The binder covers a surface where a helix of the target lies beside a small β-sheet, with hydrophobic side chains between them and charged ones around the rim. The target is a HicB-like antitoxin domain-containing protein from Chloroflexota, and the sequence shown may be just one domain of it. The binder is an 80-residue minibinder.

Target sequence: MGSVVAKRELVQRFEVVFEPDEDGGFHVYVPVLKGCHSWGATRAEARNQIREAIELWLETAREQGIPIPDRETVEVSSA

Starting binder: EKIFTFEVGGDKVQVIAPGEARVKNAYVRHFKLDGEVNITSLRFKSPKPLEEAARAVVEALKELEDPSDPRALLKAVRKR

Computed backbone of the complex, before any changes:
């Protein structure tokens, strides 16, 4: 039986923010990744676009020696 | 994948395009010499040759008050 290191080798997750764009579609960005932004005509398109932007951002950050803060999600009750 | 490199106001700007003849999606890698990285993922369809489409991204950057602002860049490029 092999133990799997559960941290970064399974899935990297990033919180993304969608904003309706005044000219249509959605602006989307990643708060923890400074400068990682994209846009899509639909929410689904914007999600796909930001995924690609994240991948490029991470590749570039690795090349430039830019560290990425460790992250986790905290669930809270809203009532 | 094709990479176009431009100098804009002393900054290095790279436009990365996955297509050959016409751009359906383009990715901009813009960073400053101090190591700050600005990455946008642009979606556009253009009848223009790939190099000309990449220059449109550079033209958009030249029009911006703050060329490191990804929101403004996306908006300017989408208008072209």
């Amino acid at each position: 039986m092999g133990s799997v290191v559960a941290k970064r080798e399974l899935v990297q997750r990033f919180e993304v923010v969608f904003e309706p764009d005044e000219d249509g579609g959605f602006h989307v960005y990643v708060p923890v990744l400074k400068g990682c932004h994209s846009w899509g005509a639909t929410r689904a398109e914007a999600r796909n676009q930001i995924r690609e932007a994240i991948e490029l951002w991470l590749e570039t950050a690795r090349e430039q020696g830019i560290p990425i803060p460790d992250r986790e999600t905290v669930e809270v009750s809203s009532a | 994948e094709k990479i176009f490199t431009f100098e804009v106001g002393g900054d290095k700007v790279q436009v990365i395009a996955p297509g050959e003849a016409r751009v359906k999606n383009a990715y901009v890698r813009h960073f400053k010499l101090d190591g700050e990285v600005n990455i946008t993922s642009l979606r556009f369809k253009s009848p223009k040759p790939l190099e000309e489409a990449a220059r449109a991204v550079v033209e958009a950057l030249k029009e911006l008050e703050d060329p490191s602002d990804p929101r403004a860049l996306l908006k300017a490029v989408r208008k072209r």

Every structure and binding effect here, however believable, is computed and not measured. Each round mutates the parent sequence, meaning the best binder so far, and is judged against it.

## Round 1: Arg78

Arg78, on the binder's second helix, forms a salt bridge with target Asp21 and rests against Trp39. With tyrosine in its place, is the binder predicted to be less sticky?

Yes, less sticky, and no reliable bound arrangement emerges. Tyrosine could plausibly lie against tryptophan, but it has no positive charge to offer the aspartate.

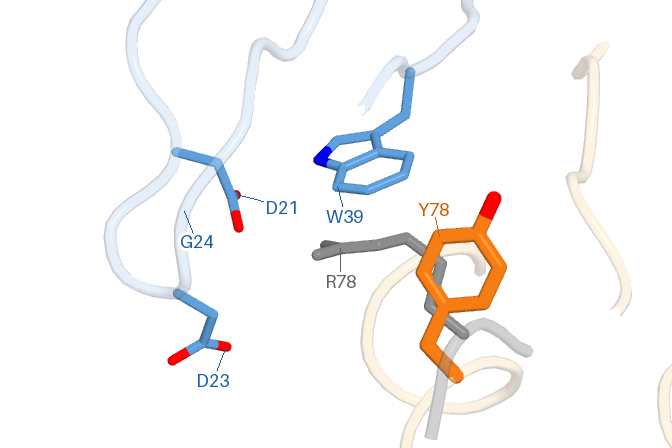
Tyrosine in place of Arg78 near target Asp21 and Trp39, with the old side chain gray, the new one orange and target residues blue. Throughout, dashed lines are the polar contacts of just the one model drawn; the text counts only contacts that most of the models share.

## Round 2: Glu36 and Ile39

On the binder's fourth strand, Glu36 pairs with target Lys34, and Ile39 touches target Trp57 and Thr60. Assume aspartate in place of Glu36 and valine in place of Ile39. Is binding predicted to drop?

No, it should stay about level. Asp36 loses the salt bridge and Val39 keeps only Trp57, so the lost contacts appear dispensable. The parent sequence stays.

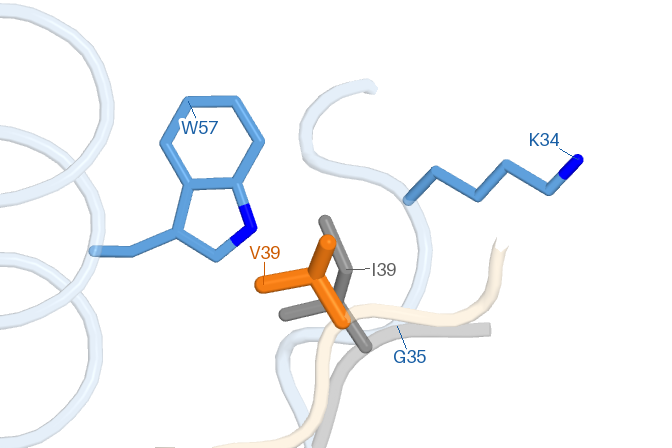
Valine in place of Ile39, with target Lys34, Gly35 and Trp57.

## Round 3: Asn38 and Ser41

Binder Asn38 has no lasting contact, while Ser41 bonds backbone to backbone with target His37 and touches Ala53. Does predicted binding rise with glutamate in place of Asn38 and aspartate in place of Ser41?

No, it falls, and the binder's placement becomes uncertain. Charge may be costly along this closely paired strand, though either mutation could be responsible.

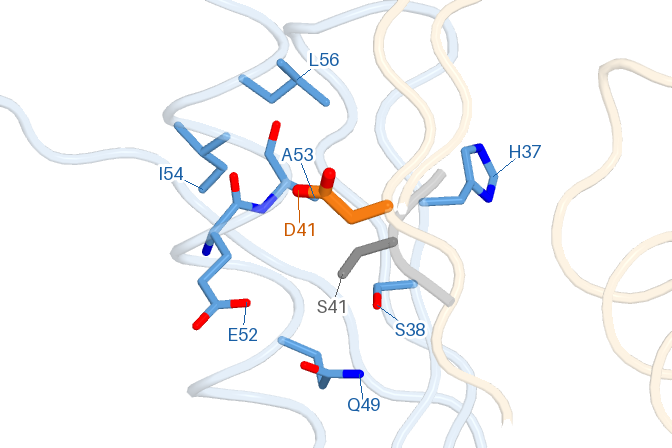
Aspartate in place of Ser41, near target His37, Ser38 and Ala53.

## Round 4: Arg78

Now put leucine in place of binder Arg78, the partner of target Asp21 and Trp39. Does the modelled binder become less sticky?

Yes, again with no dependable docking. Neither an aromatic nor an aliphatic side chain substitutes, which suggests that the charge matters.

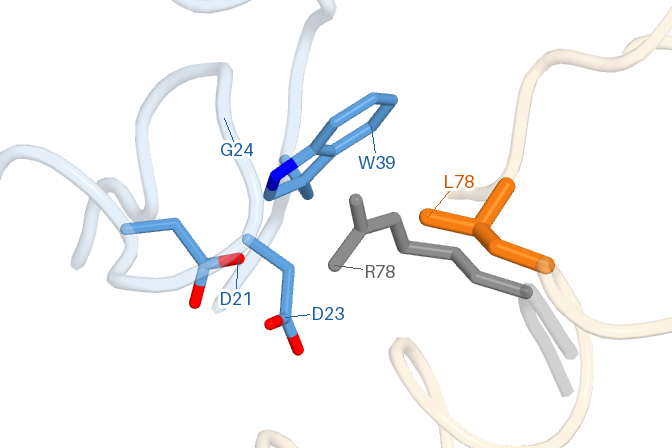
Leucine in place of Arg78, near target Asp21 and Trp39.

## Round 5: Lys75

Lys75, on the binder's second helix, makes salt bridges with target Glu22 and Asp23. Suppose asparagine takes its place. Is binding expected to drop?

No, it is predicted to hold about level. Asn75 merely grazes target Asp21, so those salt bridges probably add little, as is common for exposed pairs. The mutation is not kept.

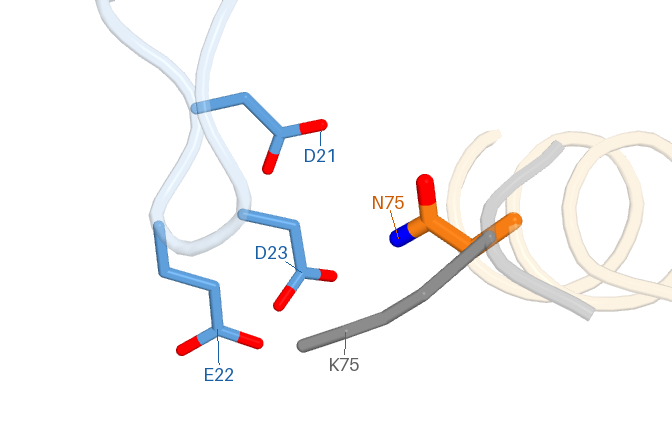
Asparagine in place of Lys75, beside target Asp21, Glu22 and Asp23.

## Round 6: Asn25

Asn25, on the binder's third strand, only brushes target Gln49. Determine whether predicted binding rises with phenylalanine in its place.

It stays essentially flat. The ring also just brushes Gln49, apparently finding nowhere to bury itself. Binder Phe31 picks up target Gln64, but the parent sequence stands.

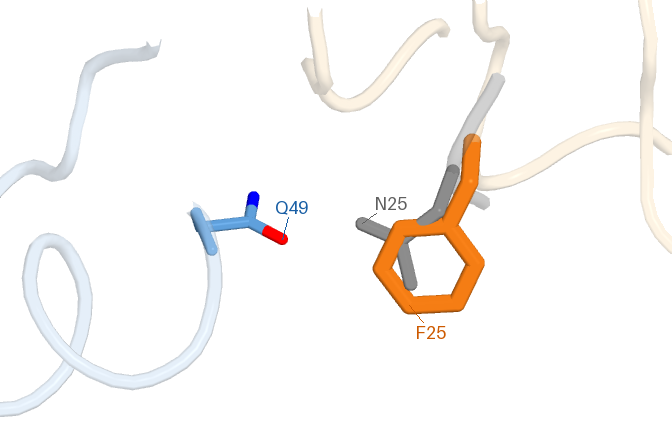
Phenylalanine in place of Asn25, near target Gln49.

## Round 7: Arg22

Arg22 sits in a binder loop with no steady hold on the target. With glycine in its place, is the binder predicted to lose stickiness?

No, it becomes stickier, and this is the new parent sequence. Gly22 makes no contact either. Elsewhere, binder Phe31 meets target Gln64, Asn38 meets Gly35, and Ser41 hydrogen-bonds to Ser38. Glycine may let the loop settle differently, but no direct contact explains the gain.

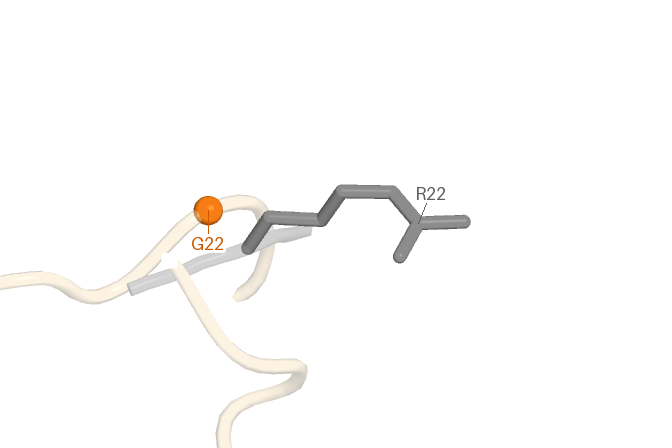
Glycine in place of Arg22, with no target residue close enough to draw.

## Round 8: Tyr27

Tyr27, on the binder's third strand, hydrogen-bonds to target Glu52 and lies against Glu52 and Leu56. Assume isoleucine in its place. Is binding predicted to drop?

Yes, steeply, and no convincing complex forms. Isoleucine lacks both the flat ring and the hydroxyl that seem to suit this side of the target helix.

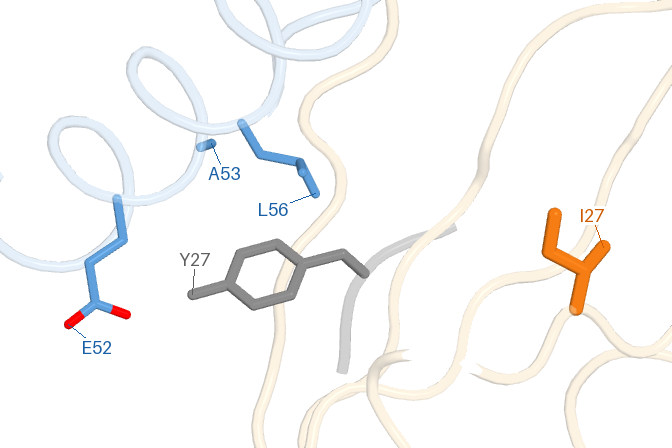
Isoleucine in place of Tyr27, near target Glu52, Ala53 and Leu56.

## Round 9: Asn38 and Pro70

Binder Asn38 touches target Gly35, and Pro70, on the second helix, touches Gly35 and His37. Does computed binding rise with aspartate in place of each?

No, it falls sharply. Asp38 scarcely reaches target Lys34. Asp70 hydrogen-bonds to the Gly35 backbone, but the binder shifts, parting Tyr27 from target Glu52 and breaking Arg29's hydrogen bond to target Thr60. One or both charges seem to disturb the fit.

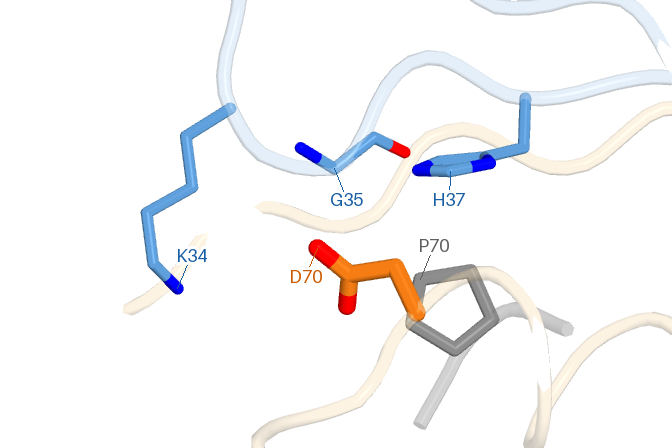
Aspartate in place of Pro70, with target Lys34, Gly35 and His37.

## Round 10: Ile39

Binder Ile39 bonds to the backbone of target Gly35 and nestles against Leu56, Trp57 and Thr60. With tryptophan in its place, is the binder expected to be less sticky?

Yes, much less. Trp39 of the binder reaches target Trp57 and Ile66, but the binder moves, losing the Tyr27 and Arg29 hydrogen bonds and bringing its Glu1 near the like-charged target Glu59 and Glu63. The ring is probably too big for the space.

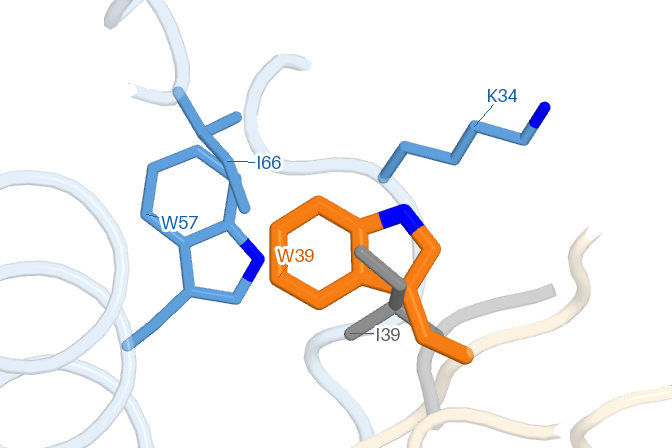
Tryptophan in place of Ile39, with target Lys34, Trp57 and Ile66.

## Round 11: Ser41

Binder Ser41 hydrogen-bonds to target Ser38 and to the backbone of His37. Suppose histidine takes its place. Is binding predicted to drop?

Yes, it drops. His41 keeps the His37 link and adds target Gln49, though a backbone bond to Ser38 goes. The contacts offer no clear explanation, but crowding is possible.

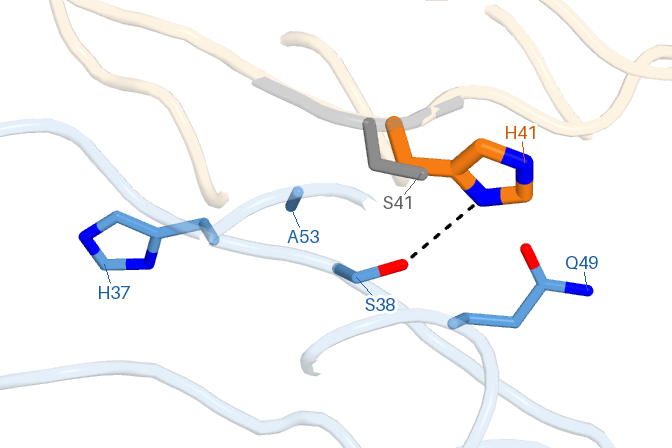
Histidine in place of Ser41, among target His37, Ser38 and Gln49.

## Round 12: Ser41 and Pro70

Binder Ser41 holds target His37 and Ser38, while Pro70 rests on Gly35 and His37. Determine whether predicted binding rises with asparagine in place of each.

It falls. Asn41 loses Ser38 and Asn70 loses Gly35. Their effects cannot be separated, though the result fits a preference for a small residue at 41.

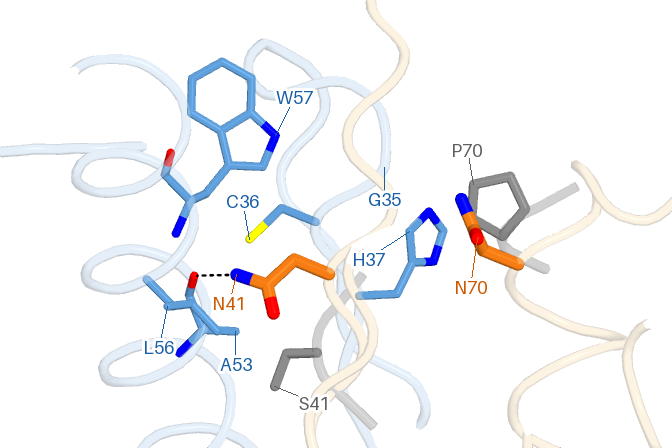
Asparagine in place of Ser41 and Pro70, near target Gly35, His37 and Ala53.

## Round 13: Arg29

Arg29, on the binder's third strand, lies along target Thr60, hydrogen-bonds to it and forms a salt bridge with Glu63. With serine in its place, is the modelled binder less sticky?

Yes, less sticky. Ser29 holds nothing, and the binder slides, pulling Tyr27 off target Glu52 and Leu56. Arginine's reach and charge likely anchor this strand.

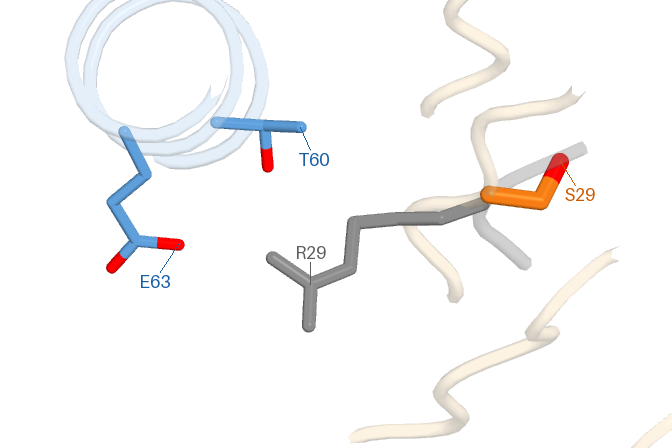
Serine in place of Arg29, near target Thr60 and Glu63.

## Round 14: Val37 and Arg71

Binder Val37 touches target Ile66, while Arg71 pairs with target Glu19 and leans on His27. Assume alanine in place of Val37 and lysine in place of Arg71. Is binding predicted to drop?

Yes, by a wide margin. Lys71 keeps both partners, but Ala37 hardly reaches Ile66, and binder Glu36 and Ser41 lose contacts. Lost hydrophobic packing is a plausible cause, although neither mutation is tested alone.

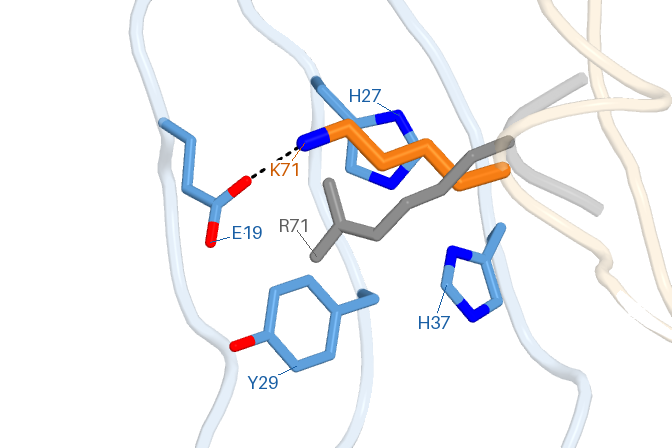
Lysine in place of Arg71, with target Glu19, His27, Tyr29 and His37.

## Round 15: Val37 and Ile39

Binder Val37 touches target Ile66, and Ile39 meets Leu56, Trp57 and Thr60. Does predicted binding rise with isoleucine in place of Val37 and valine in place of Ile39?

Yes, it rises, and both mutations join the parent sequence. Ile37 spans target Trp57, Thr60 and Ile66. Val39 sits against Ala53, Leu56 and Trp57 and adds a backbone bond to His37. Together they seem to fill the hydrophobic patch more snugly.

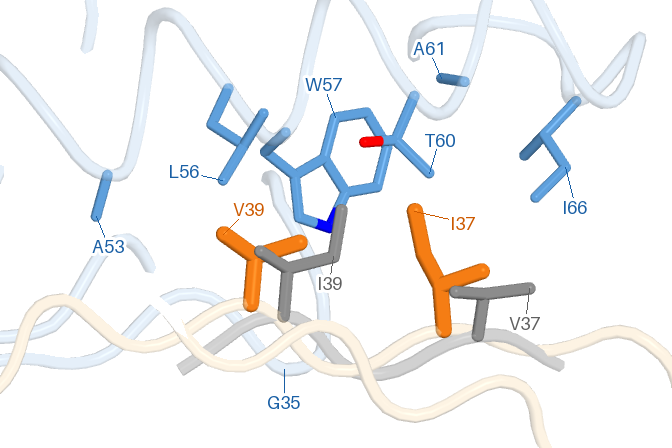
Isoleucine in place of Val37 and valine in place of Ile39, with target Ala53, Leu56, Trp57, Thr60 and Ile66.

## Round 16: Pro49

Pro49 lies in a binder loop and has no stable target contact. With glutamate in its place, is the binder predicted to be less sticky?

No, stickier, so the mutation is carried forward. Glu49 also stays clear of the target, while binder Arg71 gains target Tyr29 and His37, and Ser41 regains a hydrogen bond to Ser38. Any effect is presumably indirect.

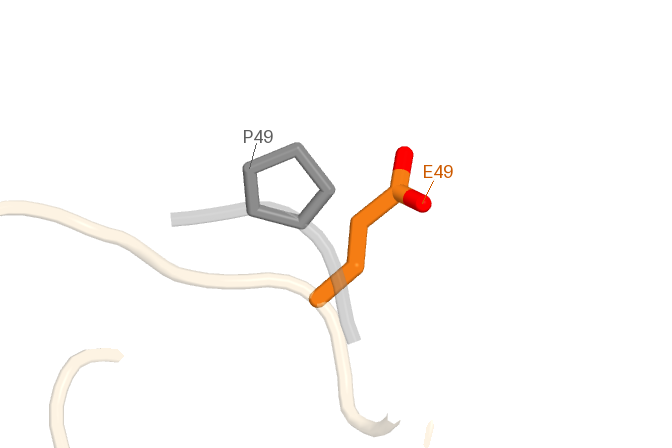
Glutamate in place of Pro49, with no target residue close enough to draw.

## Round 17: Tyr27 and Arg29

Binder Tyr27 holds target Glu52 and Leu56, and Arg29 holds Leu56, Thr60 and Glu63. Assume isoleucine in place of each. Is binding expected to drop?

Yes, a large drop is predicted. Neither isoleucine keeps a contact, and binder Asn25 and Phe31 let go too. Short, branched side chains apparently cannot supply the reach and polar bonds needed here.

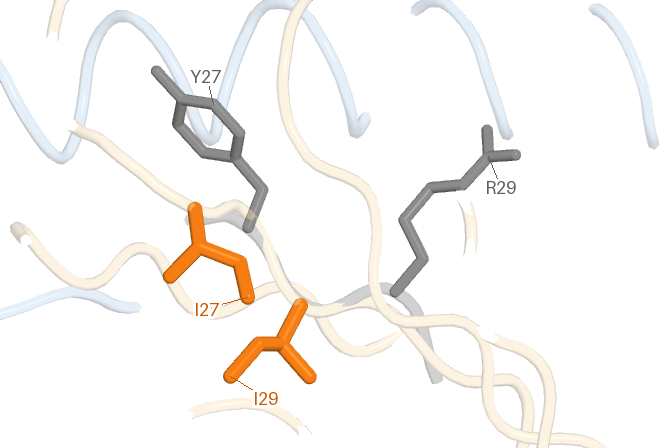
Isoleucine in place of Tyr27 and Arg29, with no target residue close enough to draw.

## Round 18: Tyr27

Put leucine in place of binder Tyr27, the partner of target Glu52 and Leu56. Does computed binding rise?

No, it falls heavily, leaving no trustworthy placement. As with isoleucine, hydrophobicity alone seems insufficient, though these rounds cannot separate the ring's contribution from the hydroxyl's.

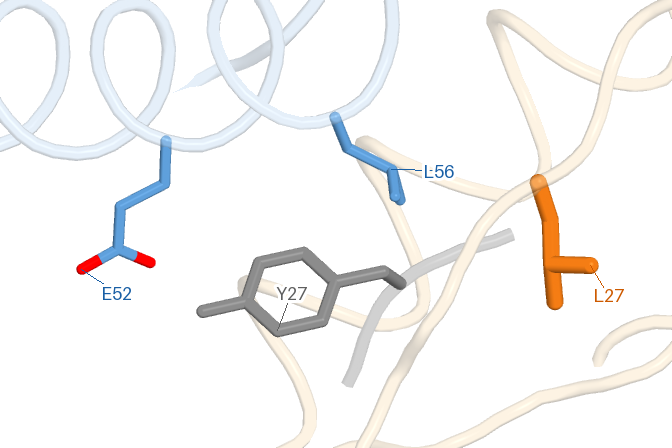
Leucine in place of Tyr27, near target Glu52 and Leu56.

## What the target wants

The best design comes from round 16 and carries Gly22, Ile37, Val39 and Glu49. It is predicted to bind far better than the starting binder, with a confidently modelled interface.

Final binder: EKIFTFEVGGDKVQVIAPGEAGVKNAYVRHFKLDGEINVTSLRFKSPKELEEAARAVVEALKELEDPSDPRALLKAVRKR

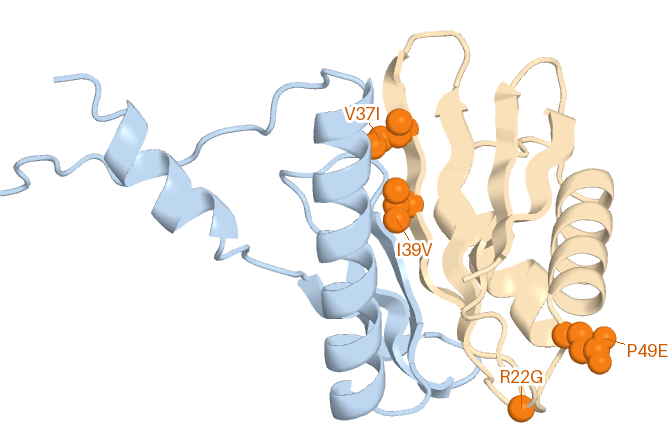
The whole final complex, with the target pale blue, the binder pale orange and side chains that differ from the start as orange spheres.

The predictions favor a binder strand paired with the target backbone at Gly35 and His37. On it, they favor isoleucine at 37 together with valine at 39, covering the patch around target Trp57, and a small serine at 41 beside target Ser38. On the neighboring strand, they favor Tyr27 for target Glu52 and Leu56, and Arg29 for Thr60 and Glu63. On the binder helix, Arg78 suits target Asp21 and Trp39, while Arg71 pairs with Glu19. The Lys75 salt bridges look optional, and loop positions 22 and 49 can help without touching the target.

The predictions disfavor aliphatic replacements at binder position 27, short side chains at 29, tryptophan at 39, larger residues at 41 and uncharged ones at 78. Acidic residues at 38, replacements for Pro70, and alanine at 37 or lysine at 71 also warrant caution, though each appears only alongside another mutation.